The target was the cytoplasmic chaperone TorD family protein from Desulfurispirillum indicum.

Target sequence: MQKHDNRSEARAYIYTWFSEKFIALAEQQLPDDWETETLAEAFDYIGLPQLGALATEMASQINQTPAFSEAIIKEHFRLFFGGQEEPIPLFGSWWIDGGFDGPSTQMVFEVYEQHELTPHEDIQWLPDHISIELEFLYSLAVREEQAREAGEIATALANATAQLEFLRQFVSPWVPLVCQRAIQQAQEEFFPLFCQLLQGMVTEDQVVLSDIINDYQQTLS

Starting minibinder sequence: MRPIRMTAEGDRIFIEVGEDTTVIFKKKDGKLYLVKIVDENGEPVAEIEEPLELTELEALQLASRILLGLEEGYERFKVSKENGELVVEVSN

All structures and outcomes below came from computational prediction, and none was measured in an assay.

## Variant 1: E56D

The swap E56D, in the binder's first helix, was predicted to stabilize the complex. Aspartate kept the glutamate's packing against target W94, G99 and F100 and added a hydrogen bond to the F100 backbone, although binder L60 lost contact with target P89. The shorter side chain probably placed its carboxylate better for that bond. This variant became the parent sequence.

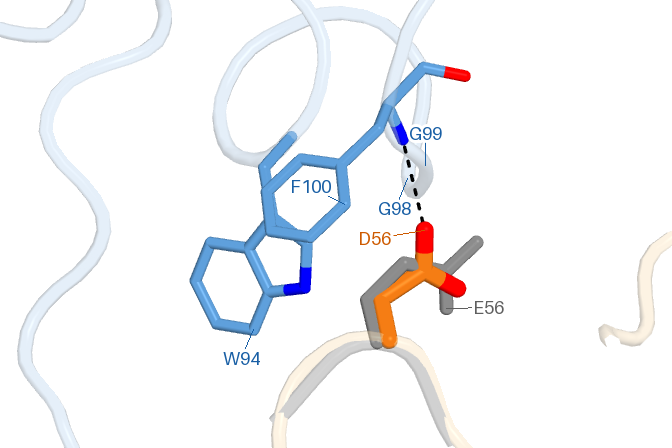
E56D beside target W94, G99 and F100, with the old side chain gray, the new one orange and target residues blue. Each close-up shows one of several predicted models, with close polar atoms joined by dashes; the text follows the consensus of the predictions, so the two can differ.

## Variant 2: S64M

S64M scored below the parent sequence and was discarded. Methionine at this helix position still lay against target F77 and F81, but lacked serine's hydrogen bonds to the backbone of target F81 and G83. The salt bridge from binder K27 to target D101 also disappeared. A long, nonpolar side chain may fit poorly so near the target backbone.

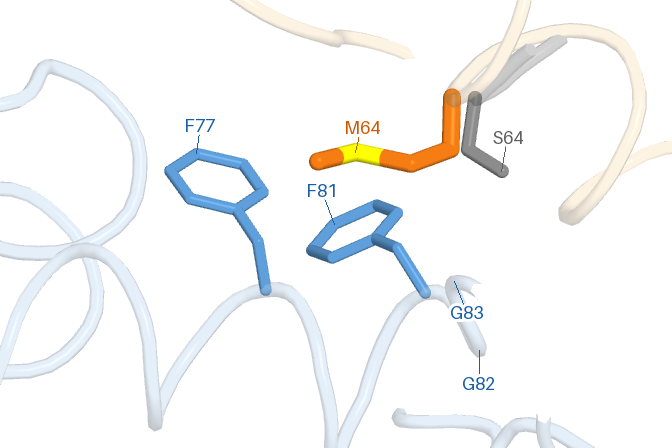
S64M with target F77, F81 and G83.

## Variant 3: A8M and L67A

Together, A8M and L67A were expected to hurt, and neither was kept. On the binder's first strand, M8 reached target L126 as well as D101, while A67 in the helix still touched target F77. Binder M1 gained contacts, but binder M6 lost its backbone hydrogen bond with target L126, and the K27 salt bridge broke. The two swaps' effects could not be separated.

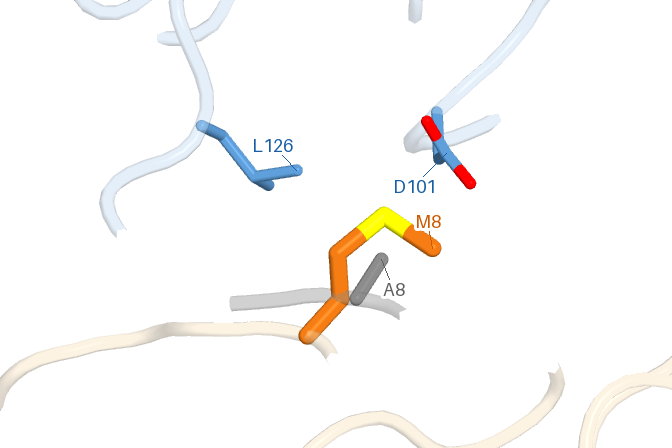
A8M with target D101 and L126.

## Variant 4: D56Y and S64E

Combining D56Y with S64E was predicted to destabilize the complex greatly, and the pair was rejected. No reliable binding arrangement emerged, so new contacts could not be assessed. Both swaps enlarged small residues that had hydrogen-bonded to the target backbone, and either could have been responsible.

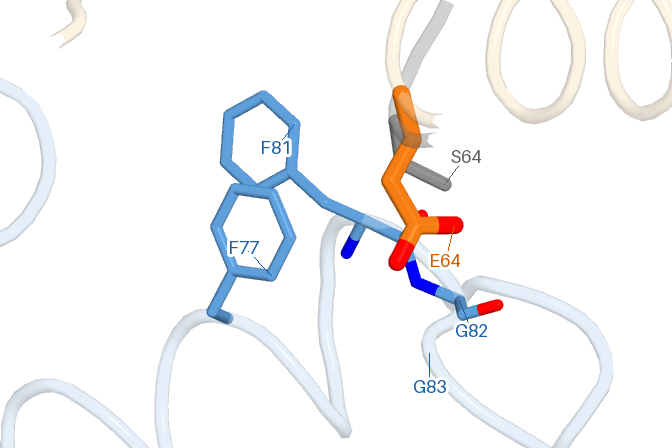
S64E with target F77, F81 and G83.

## Variant 5: P3S

P3S scored level with the parent sequence and was not adopted. In the binder's N-terminal loop, proline's packing against target A26 and E27 gave way to a hydrogen bond to the A26 backbone. Binder L67 also lost contact with target F77, with no evident net cost.

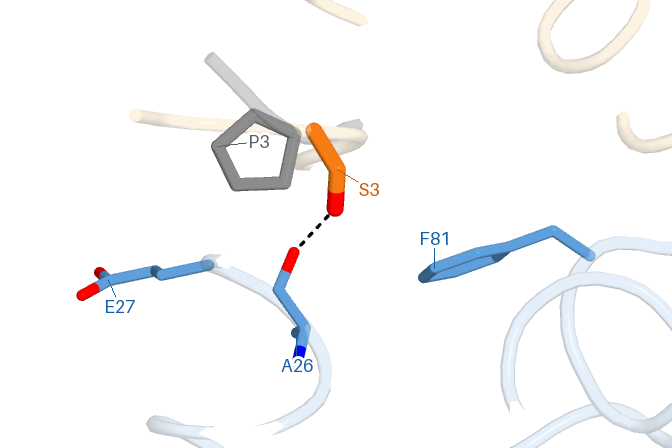
P3S with target A26 and E27.

## Variant 6: A8H

By the score, A8H was far inferior, so alanine stayed. Histidine retained the contact with target D101, hydrogen-bonded to it and reached target L126, but binder K27 lost its salt bridge to D101. The added contacts suggested no benefit from bulk here, and the ring may have crowded the space around D101.

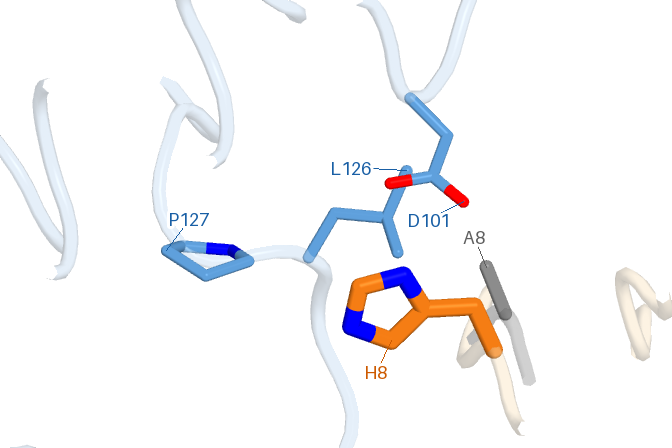
A8H with target D101 and L126.

## Variant 7: A8D

A8D scored far below the parent sequence and was dropped. Aspartate also extended to target L126, and it brought a negative charge close to target D101. Repulsion probably contributed, but the results with histidine and methionine suggested that size mattered as well.

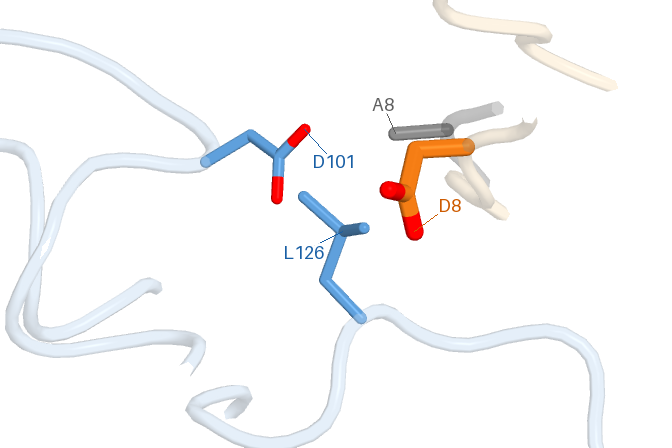
A8D with target D101 and L126.

## Variant 8: R5Q

The first-strand swap R5Q was predicted to leave stability about unchanged and was not retained. Arginine had formed a salt bridge with target E27 and rested against target Q124 and W125, whereas glutamine kept only the Q124 contact. That salt bridge therefore appeared dispensable.

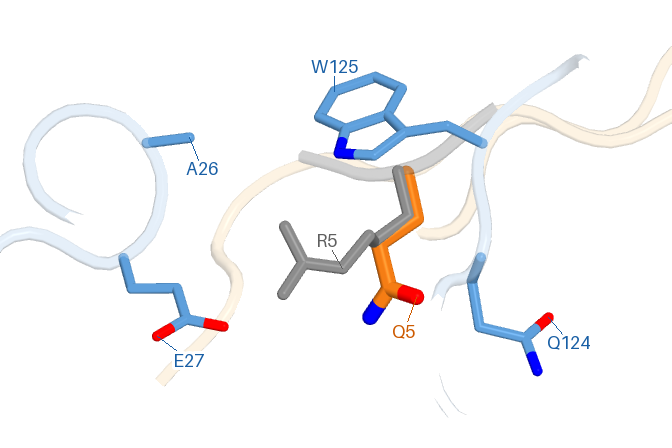
R5Q with target E27, Q124 and W125.

## Variant 9: L67Q

L67Q was expected neither to help nor to hurt, and leucine remained. Glutamine lay against target F77 just as leucine had, suggesting that this helix position did not require a hydrophobic side chain.

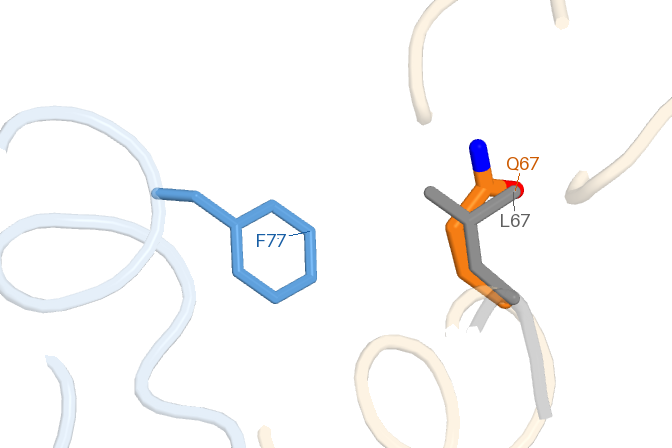
L67Q with target F77.

## Variant 10: L57A and Q61H

The helix swaps L57A and Q61H were together far inferior by the score and were discarded. Of leucine's contacts with target E86, P87, P89 and W94, alanine kept only E86. Histidine still touched target P87 and reached G82, but hydrogen-bonded to the backbone of target G83 instead of E85. Binder S64 and R65 lost their own bonds to G83, and the K27 salt bridge broke. Lost hydrophobic packing and rearranged hydrogen bonds were both plausible causes.

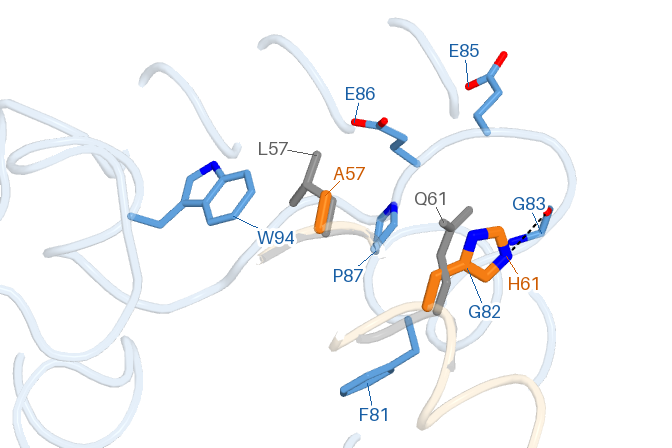
Q61H and L57A with target G83, E85, E86, P87 and W94.

## Variant 11: E16R and S64N

With E16R and S64N, the binder scored about the same as the parent sequence, which was retained. Position 16, on the second strand, only grazed target Q124 with either residue. N64 touched target F81 but lacked serine's F77 contact and both hydrogen bonds. The K27 salt bridge was also lost, while binder R2 gained contacts with target A26 and I123. Unless such gains masked the cost, neither the serine's bonds nor the salt bridge was essential.

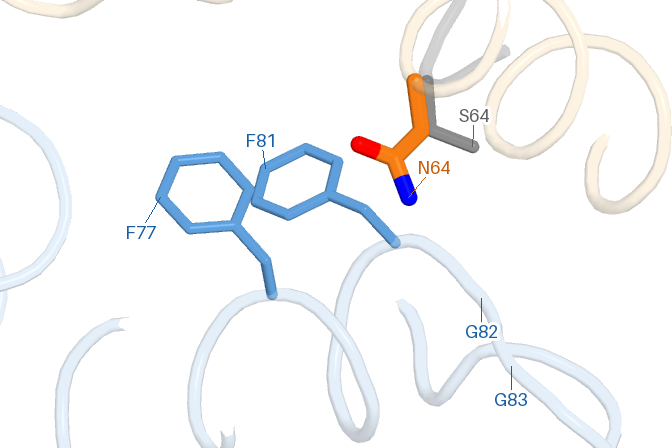
S64N with target F77, F81 and G83.

## Variant 12: D56L and L67M

D56L with L67M was expected to hurt severely, and neither was carried forward. The prediction gave no dependable placement of the binder. Position 67 had tolerated glutamine, so losing the aspartate and its bond to target F100 was the likelier cause, though D56L was not tested alone.

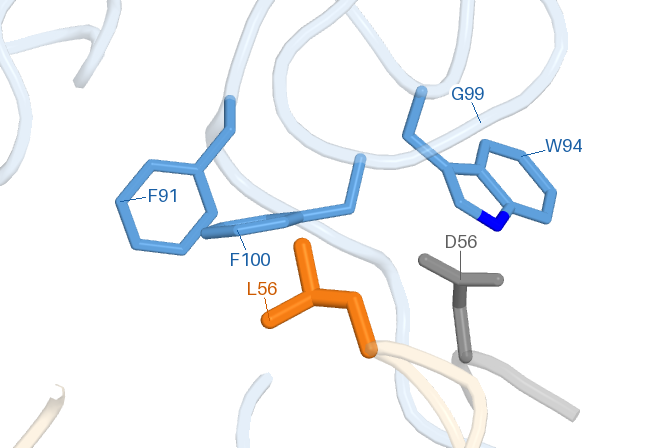
D56L with target W94, G99 and F100.

## Variant 13: M6I

M6I was predicted to destabilize the complex, so methionine stayed. Both residues packed against target F91, F100 and L126. However, methionine had made backbone-to-backbone hydrogen bonds with target Q124 and L126, and isoleucine kept only the latter. The K27 salt bridge was lost too. Branching near the backbone may have disturbed the pairing of the binder's first strand with this target loop.

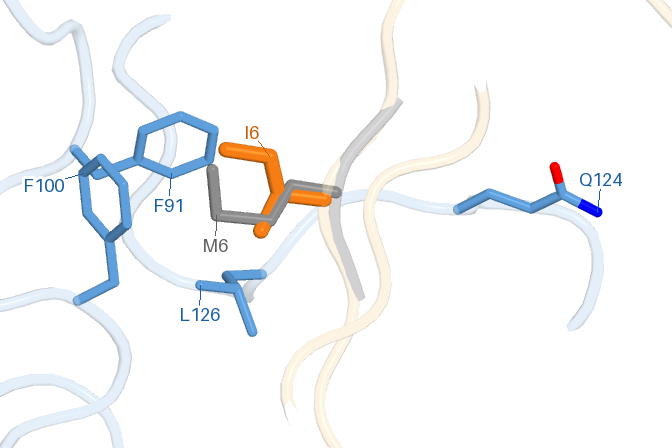
M6I with target F91, F100, Q124 and L126.

## Variant 14: I13G

I13G scored far below the parent sequence and was rejected. Isoleucine, on the second strand, had only brushed target F100, and glycine made no consistent contact. Binder T7 gained contact with target W125, but binder K27 lost both its hydrogen bond and its salt bridge to target D101, and binder D56 lost contact with target W94. The effect was probably indirect, since glycine can loosen a sheet and leave a cavity.

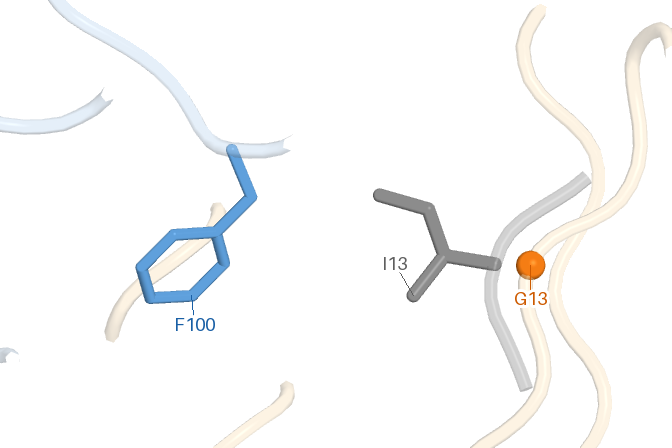
I13G with target F100.

## Variant 15: M1F and E16R

The combination of M1F and E16R was superior by the score and became the parent sequence. At the binder's N-terminus, a marginal contact with target Q28 was replaced by one with target E27, while position 16 still only grazed target Q124. Binder I4 gained packing against target F77. These contacts did little to explain the improvement, and neither swap was tested alone.

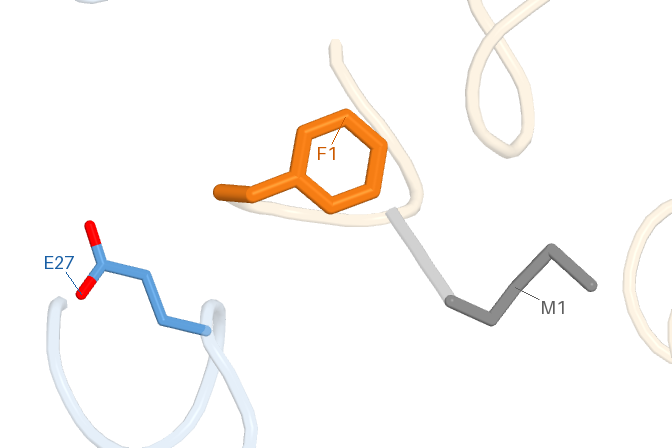
M1F with target E27, shown with the old binder laid onto the new pose.

## Variant 16: P3I

P3I made no appreciable difference to the score and was not kept. Proline had lightly touched target A26 and Q28, whereas isoleucine packed against target Q28, F77 and F81 and formed a backbone-to-backbone hydrogen bond with A26. Binder I4 gained a hydrogen bond to target W125 but lost its F77 contact, so the changes may have offset each other.

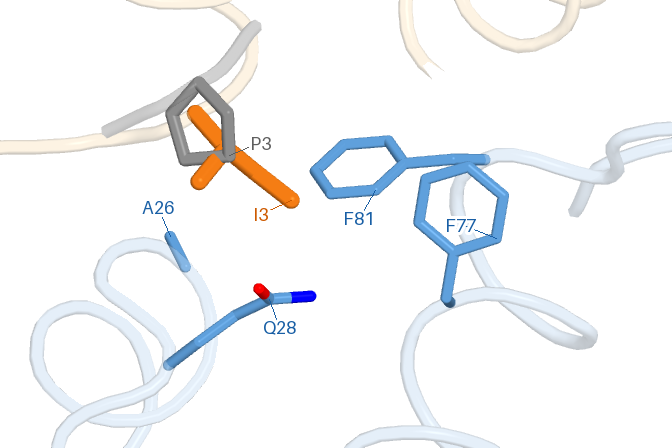
P3I with target A26, Q28, F77 and F81.

## Variant 17: F1L

F1L was predicted neither to stabilize nor to destabilize the complex, and phenylalanine remained. Both residues made only slight contact with target E27, and an aromatic ring seemed unnecessary here.

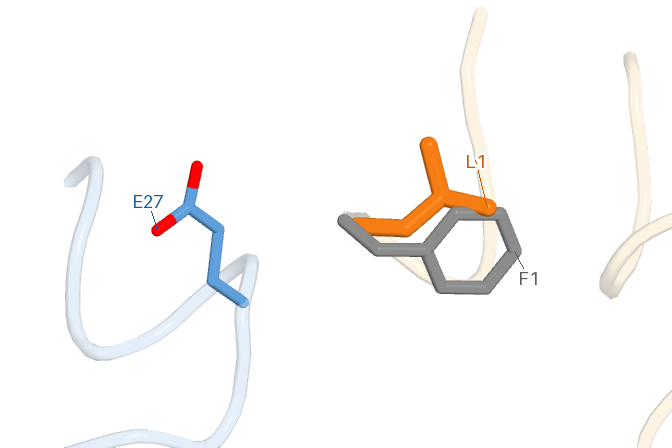
F1L with target E27.

## Final design and target preferences

The best design was variant 15, carrying M1F, E16R and E56D. It scored far above the starting binder, and its interface was predicted with confidence.

Final sequence: FRPIRMTAEGDRIFIRVGEDTTVIFKKKDGKLYLVKIVDENGEPVAEIEEPLELTDLEALQLASRILLGLEEGYERFKVSKENGELVVEVSN

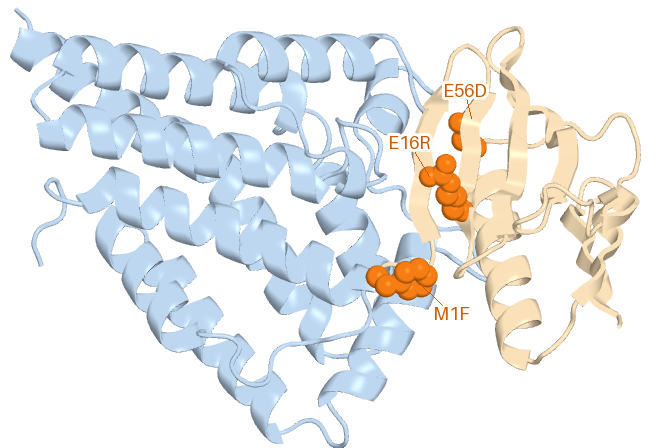
The final complex, with the target pale blue, the binder pale orange and side chains that differ from the start as orange spheres.

The predictions favored hydrophobic packing on the target's aromatic and proline residues, combined with hydrogen bonds to its backbone. On the binder's first strand, unbranched M6 was preferred to isoleucine against target F91, F100 and L126. Position 8 favored a small, uncharged residue beside target D101, which paired with binder K27. Binder I13 appeared to support the interface from behind.

In the binder's helix, the predictions favored a short aspartate at 56, bonded to the backbone of target F100. Hydrophobic L57 against target P87, P89 and W94 and polar Q61 at the target E85 backbone were best retained, although they were only changed together. Position 64, beside target F77 and F81, seemed to suit a compact polar residue. Binder I4, L60 and L68 added hydrophobic packing but were never varied, while positions 1, 3, 5 and 67 tolerated some substitution.

The changes to avoid were bulk or negative charge at binder position 8, glycine at 13, long side chains at 64 and, on the evidence of paired swaps only, large hydrophobic residues at 56.